Client: My target is a glucose/sorbosone dehydrogenase domain-containing protein from Peptostreptococcaceae, possibly a single domain of it: MIHSGEDTWAPSGIAFANQGPWQDKLLVATLRGQQLLIFSLNEDGTIVENIESLFENEYGRLRDVIQGKDGSIYIATSNRDGQGDPDITDDKIIRLIEK

The starting binder is an antibody Fv: VH: QVQLVQSGAEVKKPGASVKVSCKASGYNLTYGLLSWVRQAPGQGLEWMGVILGNILAFYAQKLQGRVTMTTDTSTSTAYMELRSLRSDDTAVYYCARMRVRRDDVWGQGTTVTVSS VL: DIQMTQSPSSLSASVGDRVTITCRASEDISDFLSWYQQKPGKAPKLLIYAADTLETGVPSRFSGSGSGTDFTLTISSLQPEDFATYYCQQLYRNFTFGQGTKLEIK

Modelled complex:
């Protein structure tokens, strides 16, 4: 029912986006869930209407998320945190660019 | 129109748990956003976390591992459970409806006292 | 976490005075800043969101300004009912509160 806490998705970063196609969407980075969740709200901003998932299992554990001043979404991985399965190129900053 | 009514005051001993309820009317908790905030005596407001419908709860890092936030949509009631209580958990606990960029409707608060 | 620092911690003012309270973020939070008023024994009440947008039903003597890291709440002509504690909250990421500013009427 609820994907929360360390036993499910282990959400670790939450941020609003304030510009571009993600404006007023709520972004949640997940460690165990290994994905970025993008929550779309209703016009009032009070009710979740849609949930989009990005990078599911592509970059491993996602620790944090923000929208930078340039409008890009930046996501930090955390695969070397003792719970992850690190790659030789970890950890990374992922930049998601609006189109 | 939107109203949040919280459960009554609680007195607990260190090591116990507390579960505070927040009953919503005029607001659909299944997909709604609800924040939990606490305030120790004489102190400021402390954000505890947010529940996003019955989908996901995000907790403040200080409370990770000790807090659980849930929703029972059949009774339109949200819950916040805080475990392994310490004396510095003594506070008034609030639920609030979260809108984009603000908490606009607040419950009346639930006093939790933790004393030995 | 983003630290929110309010100034001053407390102040005294007279009815009719112009009052300014500031809030500083440890990181750029754009305009994701809300101001709340809290009277003793009561839940907080939202005054301003998005740094400068007045919540419905809040008197026009309240105003907010700022972006980035420095934000200001202004009461243009203080009324007796405005004596309270004021909090800022950032809602950019992990949604922390400032420590509060207690406003007392002389």
């Amino acid at each position: 029912m609820i994907h929360s806490g360390e036993d499910t998705w282990a959400p670790s970063g939450i941020a609003f986006a304030n510009q571009g196609p993600w404006q007023d969407k709520l972004l949640v980075a997940t460690l165990r869930g290994q994905q970025l969740l993008i929550f779309s709200l209703n016009e009032d901003g009070t009710i979740v209407e849609n949930i989009e998932s990005l990078f599911e299992n592509e970059y491993g554990r996602l620790r944090d998320v923000i929208q930078g001043k340039d409008g890009s979404i930046y996501i930090a991985t955390s695969n070397r945190d003792g719970q992850g399965d690190p790659d030789i190129t970890d950890d990374k900053i992922i930049r998601l660019i609006e189109k | 129109q939107v109203q949040l009514v919280q459960s009554g005051a609680e007195v607990k001993k260190p090591g116990a748990s507390v579960k505070v309820s927040c009953k919503a009317s005029g607001y659909n908790l299944t997909y709604g956003l609800l924040s939990w905030v606490r305030q120790a005596p004489g102190q400021g407001l402390e954000w505890m976390g947010v529940i996003l419908g019955n989908i996901l709860a995000f907790y403040a890092q200080k409370l990770q591992g000790r807090v659980t936030m849930t929703t029972d949509t059949s009774t339109s009631t949200a819950y916040m459970e805080l475990r392994s209580l310490r004396s510095d958990d003594t506070a008034v606990y609030y639920c609030a409806r979260m809108r984009v960029r603000r908490d606009d409707v607040w419950g009346q608060g639930t006093t939790v006292t933790v004393s030995s | 976490d983003i630290q929110m620092t309010q100034s001053p911690s407390s102040l005294s003012a007279s009815v009719g005075d112009r009052v300014t309270i500031t809030c500083r973020a440890s990181e750029d939070i754009s305009d994701f800043l809300s101001w709340y008023q809290q009277k003793p024994g009561k839940a907080p009440k939202l005054l301003i969101y998005a740094a400068d947008t007045l919540e419905t039903g809040v008197p026009s003597r309240f105003s907010g300004s700022g972006s980035g890291t420095d934000f200001t709440l202004t009461i243009s002509s203080l009324q007796p009912e405005d004596f309270a504690t004021y909090y800022c909250q950032q809602l950019y990421r992990n949604f922390t509160f400032g420590q509060g500013t207690k406003l007392e009427i002389k």

Where does it sit?

Consultant: It covers hydrophobic strand residues of the target, including Ile14, Phe16 and Phe39, and reaches the nearby loops and the charged Asp24, Asp64 and Lys69. All structures and binding changes here are computational predictions, with no laboratory measurement behind them. Numbering is sequential along each chain; binder residues carry VH or VL, and the rest are the target's.

Client: What comes of changing VL tyrosine 92 to threonine and VL asparagine 94 to methionine?

Consultant: The variant ranks about level with the start, which remains the incumbent, the design each round builds on. VL Thr92 keeps the backbone hydrogen bond to Phe16 but loses Ile66 and Gln67, while VL Met94 gives up the backbone bond to Ile14. Gains elsewhere, including a salt bridge from VH Arg99 to Asp44, may compensate.

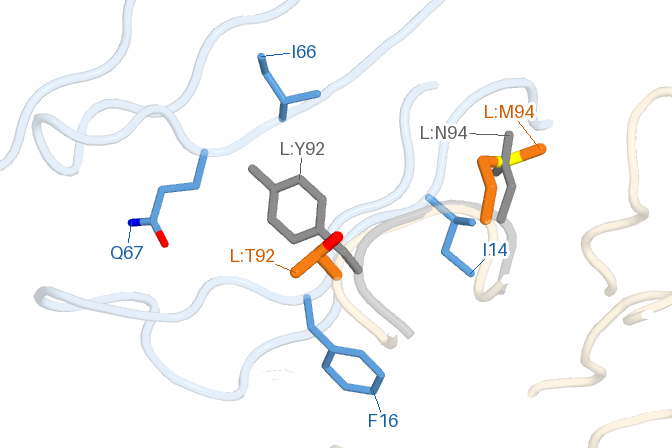
VL tyrosine 92 to threonine and asparagine 94 to methionine, with old side chains gray, new ones orange, and target Ile14, Phe16, Ile66 and Gln67 blue. Only one of the repeated predictions is pictured each time, with dashes for its possible hydrogen bonds; the text follows the consensus of the predictions, so the two can differ.

Client: And VH valine 50 to leucine with VH phenylalanine 58 to tyrosine?

Consultant: The calculation has no real preference, so neither is kept. VH Leu50 reaches Ile14 more fully, and VH Tyr58 preserves the ring's packing along Pro11 to Ile14 while hydrogen bonding to the Ser12 backbone. Against that, VH Leu33 loses its contacts with Leu41 and Thr46.

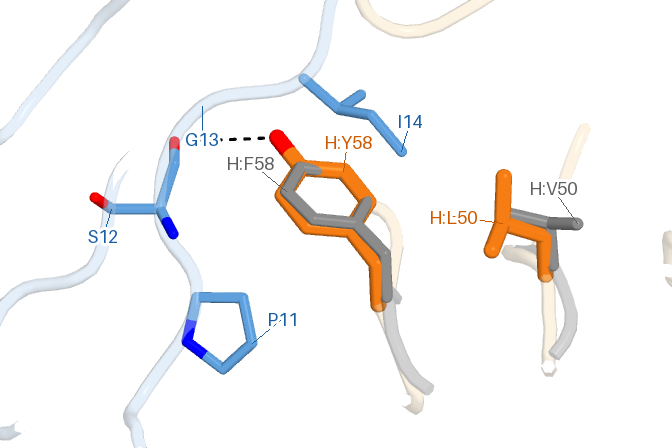
VH valine 50 to leucine and phenylalanine 58 to tyrosine, beside target Pro11 through Ile14.

Client: What about VH isoleucine 55 to proline, VH leucine 56 to tyrosine, VL arginine 93 to lysine and VL asparagine 94 to leucine?

Consultant: The ranking hardly moves, and the incumbent stays. VH Pro55 loses the packing against Phe39, Val48 and Ile51, though VH Tyr56 picks up Ile51 while leaving Pro11 and Val28. VL Lys93, still positive, preserves the Asp64 salt bridge, and VL Leu94 adds packing against Ile14.

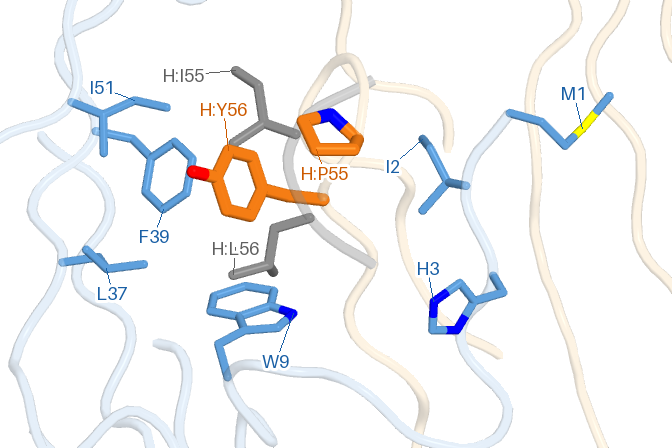
VH isoleucine 55 to proline and leucine 56 to tyrosine, near target Trp9, Phe39 and Ile51.

Client: How do VH tyrosine 31 to arginine and VH asparagine 54 to leucine fare?

Consultant: Together they rank higher and enter the incumbent. VH Arg31 retains tyrosine's contacts with Val48 and adds a hydrogen bond to its backbone, a natural role for a long donor side chain. VH Leu54 merely brushes Ile2, as asparagine did Met1. Elsewhere, VH Ala57 bonds to Ser4 and VH Arg99 pairs with Asp44. Neither substitution can take sole credit.

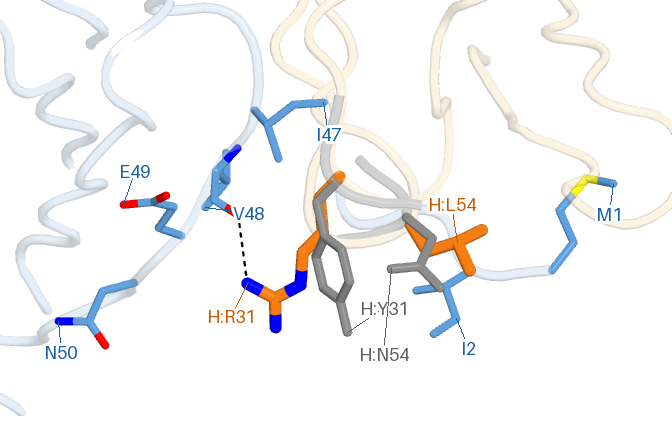
VH tyrosine 31 to arginine and asparagine 54 to leucine, with target Met1, Ile2 and Val48.

Client: What happens with VH phenylalanine 58 to tryptophan and VL phenylalanine 95 to valine?

Consultant: That design is far less likely to bind, by the model, and is dropped. Both phenylalanines lie against Ile14. The bulkier VH Trp58 loses Ser12 and Gly13, and the small VL Val95 reaches neither Ile14 nor Phe16, suggesting that this patch is particular about size.

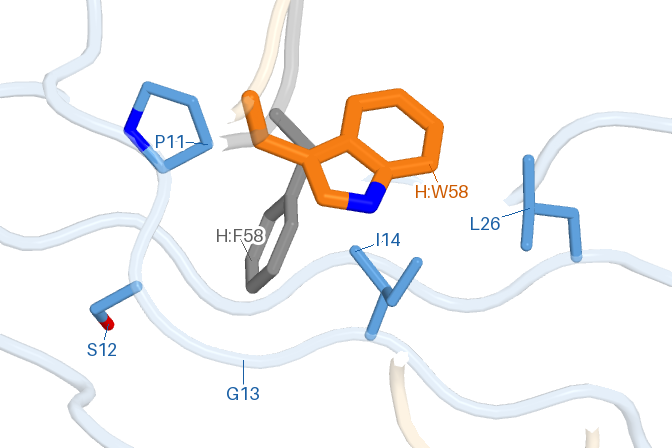
VH phenylalanine 58 to tryptophan, beside target Pro11 through Ile14 and Leu26.

Client: And VH tyrosine 27 to leucine with VL phenylalanine 95 to tyrosine?

Consultant: The pair underperforms in silico and is set aside. VH Leu27 loses tyrosine's hydrogen bond to Thr46 and its packing there and at Ile47. VL Tyr95 leaves Phe16 and only grazes Ile14, perhaps because its hydroxyl suits this hydrophobic spot poorly.

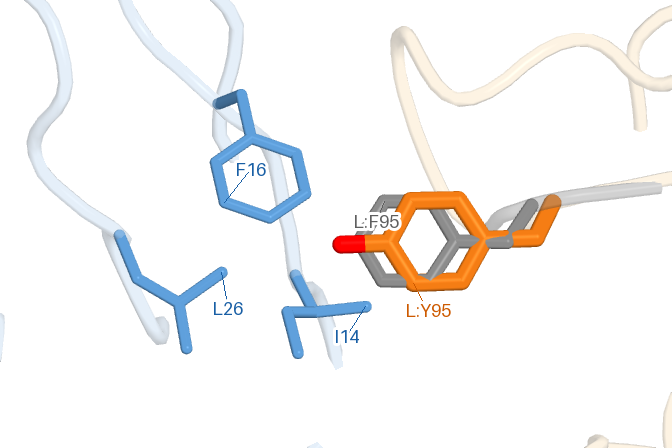
VL phenylalanine 95 to tyrosine, among target Ile14, Phe16 and Leu26.

Client: This round has VH tyrosine 59 to proline, VH arginine 99 to glutamine, VH valine 100 to proline and VL phenylalanine 95 to isoleucine.

Consultant: It ranks lower, so the incumbent holds. VH Pro100 has no amide hydrogen and loses valine's backbone bond to Gly45, along with most of its packing. VH Gln99 bonds to Gly45 but forfeits the Asp44 salt bridge, and VL Ile95 loses Ile14 and Phe16. VH position 59 is marginal either way.

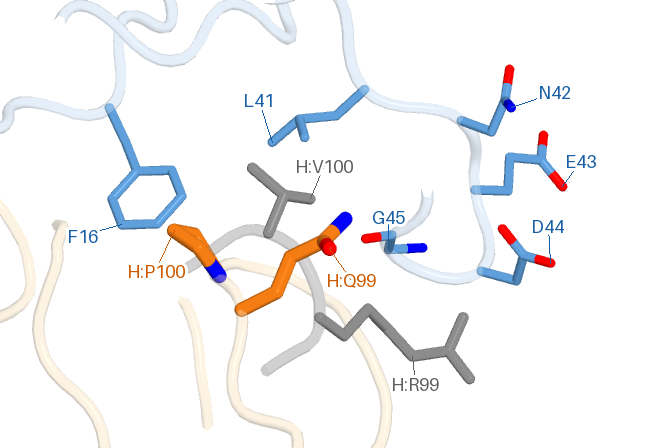
VH arginine 99 to glutamine and valine 100 to proline near target Phe16, Asp44 and Gly45, with the old binder overlaid on the new pose.

Client: What of VH methionine 98 to tyrosine and VL arginine 93 to glutamate?

Consultant: They are disfavored by the calculation and left behind. VL Glu93 puts a negative charge beside Asp64, where arginine makes a salt bridge, so repulsion plausibly contributes. VH Tyr98 also trades methionine's contact with Phe16 for Leu26.

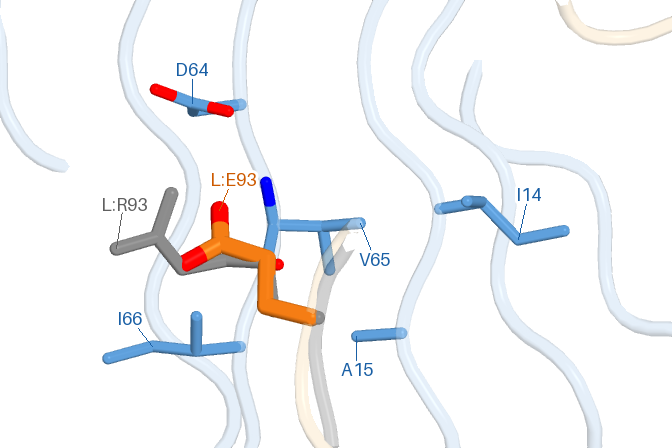
VL arginine 93 to glutamate, beside target Asp64 and Ile66.

Client: Suppose we take VH tyrosine 27 to isoleucine, VH asparagine 28 to glycine, VH arginine 101 to leucine and VL phenylalanine 32 to methionine?

Consultant: That performs about equally in silico, leaving the incumbent in place. VH positions 27 and 28 let go of the loop around Ile47, VH Leu101 loses the Asp24 salt bridge, and VL Met32 keeps Phe16 but not Asn18. Those contacts may be dispensable, or offset by new packing of VL Leu91 against Phe16.

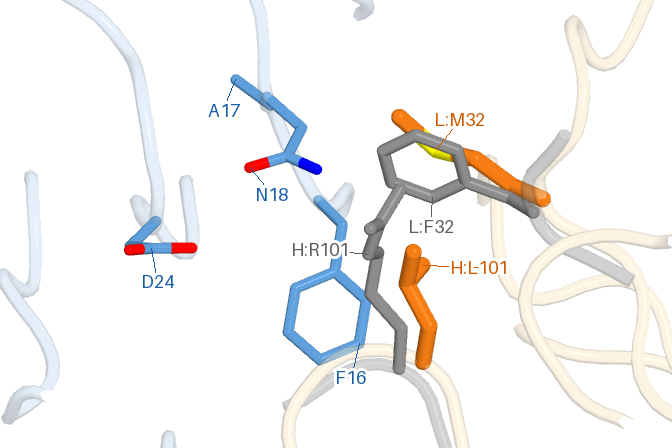
VL phenylalanine 32 to methionine and VH arginine 101 to leucine, with target Phe16, Asn18 and Asp24.

Client: How about VH leucine 33 to glutamine, VL phenylalanine 32 to leucine, VL arginine 93 to tryptophan and VL asparagine 94 to valine?

Consultant: The set is computed to be strongly unfavorable and is discarded. The model cannot place this binder reliably, so its contacts are unknown. Removing the charge that pairs with Asp64 could matter, as could making VH position 33 polar near Leu26 and Leu41.

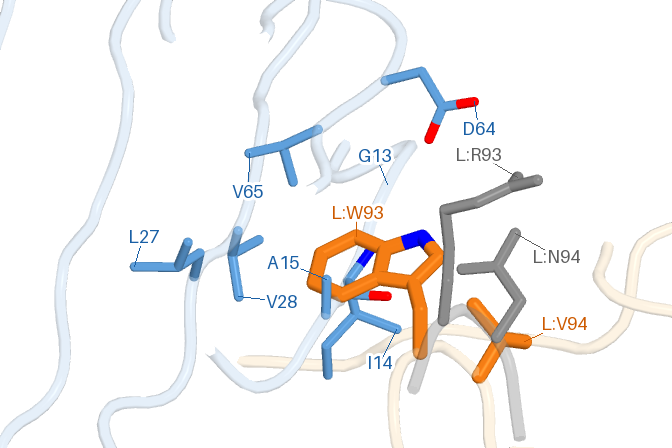
VL arginine 93 to tryptophan and asparagine 94 to valine, overlaid on the earlier pose near target Ile14, Ala15 and Asp64.

Client: And VH leucine 33 to tyrosine, VH leucine 54 to tryptophan, VH phenylalanine 58 to valine and VL phenylalanine 95 to tyrosine?

Consultant: This ranks far lower, and nothing carries forward. Again no dependable complex emerges. Both rings that meet Ile14 are altered while bulk is added elsewhere, so the causes cannot be separated.

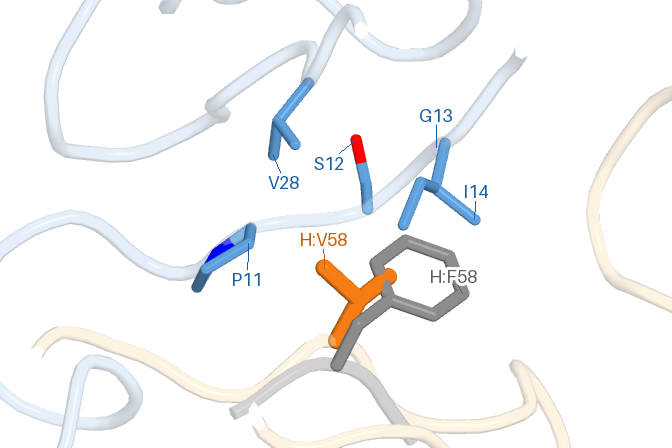
VH phenylalanine 58 to valine, with target Pro11 through Ile14 and Val28.

Client: What about VH leucine 54 to asparagine, VL isoleucine 29 to valine, VL tyrosine 92 to leucine and VL asparagine 94 to glutamine?

Consultant: This outperforms the incumbent in silico and replaces it. The restored VH Asn54 now makes a backbone hydrogen bond with Ile2. VL Gln94 exchanges hydrogen bonding to Ile14 for packing, VL Leu92 keeps only the backbone bond to Phe16, and VL position 29 stays out of steady contact. With losses alongside gains, the contacts do not clearly explain the improvement.

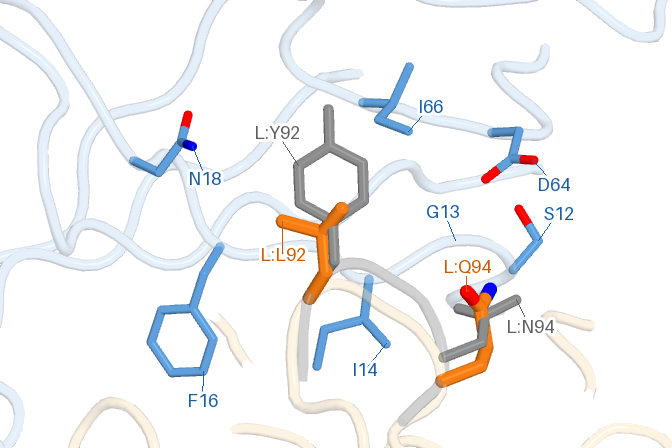
VL tyrosine 92 to leucine and asparagine 94 to glutamine, near target Ile14, Phe16 and Ile66.

Client: How do VH leucine 56 to valine and VH arginine 101 to leucine compare?

Consultant: The calculation strongly disfavors them, so neither stays. The shorter VH Val56 holds Pro11 and Phe39 but loses Trp9 and Val28, and VH Leu101 loses the Asp24 salt bridge. That leucine is tolerated in an earlier combination, so I suspect the valine, although the backgrounds differ.

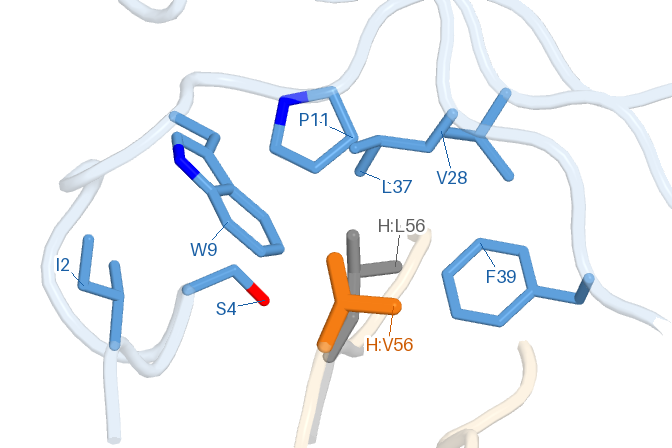
VH leucine 56 to valine, among target Trp9, Pro11, Val28 and Phe39.

Client: And VL arginine 93 to leucine with VL glutamine 94 to serine?

Consultant: By the model, this variant is less likely to bind, and the incumbent stands. VL Leu93 still rests against Ala15 and Ile66 but cannot form the Asp64 salt bridge, while the small VL Ser94 scarcely reaches Ile14. Either loss could be responsible.

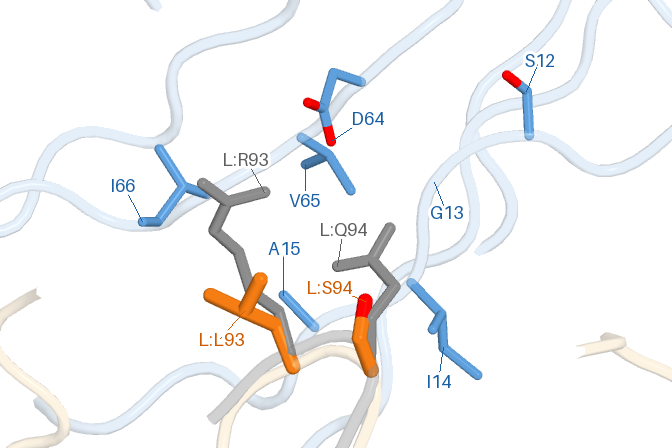
VL arginine 93 to leucine and glutamine 94 to serine, with target Ile14, Ala15, Asp64 and Ile66.

Client: What follows from VH leucine 33 to tyrosine, VH asparagine 54 to aspartate, VH leucine 56 to arginine and VL aspartate 28 to threonine?

Consultant: The design ranks much lower and is not kept. There is no trustworthy arrangement to inspect. Possible causes include bringing charge into the hydrophobic patch around Trp9 and Phe39, crowding Leu41 with VH Tyr33, and removing the salt bridge from VL Asp28 to Lys69.

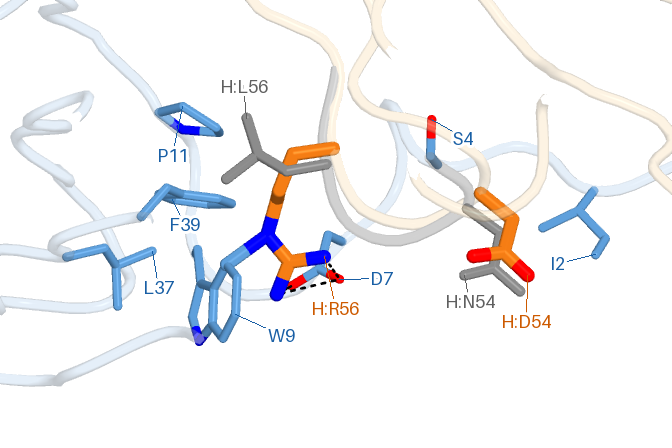
VH leucine 56 to arginine and asparagine 54 to aspartate, with target Ile2, Trp9, Pro11 and Phe39.

Client: Which design comes out best overall?

Consultant: The incumbent from round twelve, which ranks higher than the start and has a moderately confident predicted interface. It carries VH tyrosine 31 to arginine, VL isoleucine 29 to valine, VL tyrosine 92 to leucine and VL asparagine 94 to glutamine: VH: QVQLVQSGAEVKKPGASVKVSCKASGYNLTRGLLSWVRQAPGQGLEWMGVILGNILAFYAQKLQGRVTMTTDTSTSTAYMELRSLRSDDTAVYYCARMRVRRDDVWGQGTTVTVSS VL: DIQMTQSPSSLSASVGDRVTITCRASEDVSDFLSWYQQKPGKAPKLLIYAADTLETGVPSRFSGSGSGTDFTLTISSLQPEDFATYYCQQLLRQFTFGQGTKLEIK

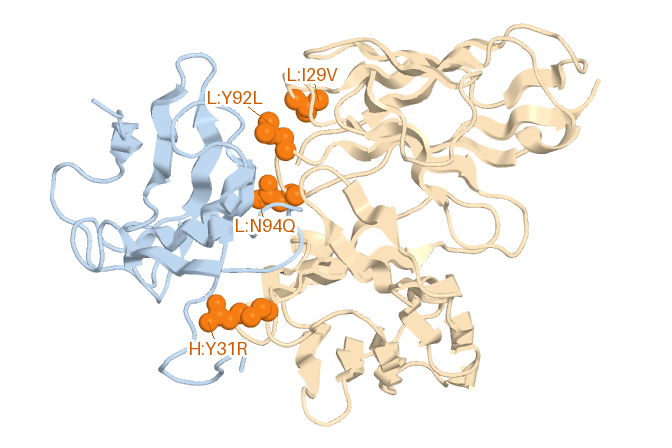
The whole final complex, with the target pale blue, the binder pale orange and side chains that differ from the start as orange spheres.

Client: So what does this target want from a binder?

Consultant: The predictions favor well-fitted hydrophobic side chains: phenylalanine at VL 95 against Ile14 and Phe16, phenylalanine or tyrosine at VH 58 along Pro11 to Ile14, and leucine at VH 56, where tyrosine also reaches Trp9 and is tolerated. Around them, they favor a positive residue at VL 93 facing Asp64, and backbone hydrogen bonds from VH Arg31 to Val48, VH Val100 to Gly45 and VL 92 to Phe16. VL 92 and 94 accept several side chains.

They disfavor designs that replace VL Phe95 or VH Leu33, shorten or charge VH 56, put tryptophan or valine at VH 58 or proline at VH 100, or remove the positive charge at VL 93. Since every round combines substitutions, each single-position preference remains an inference.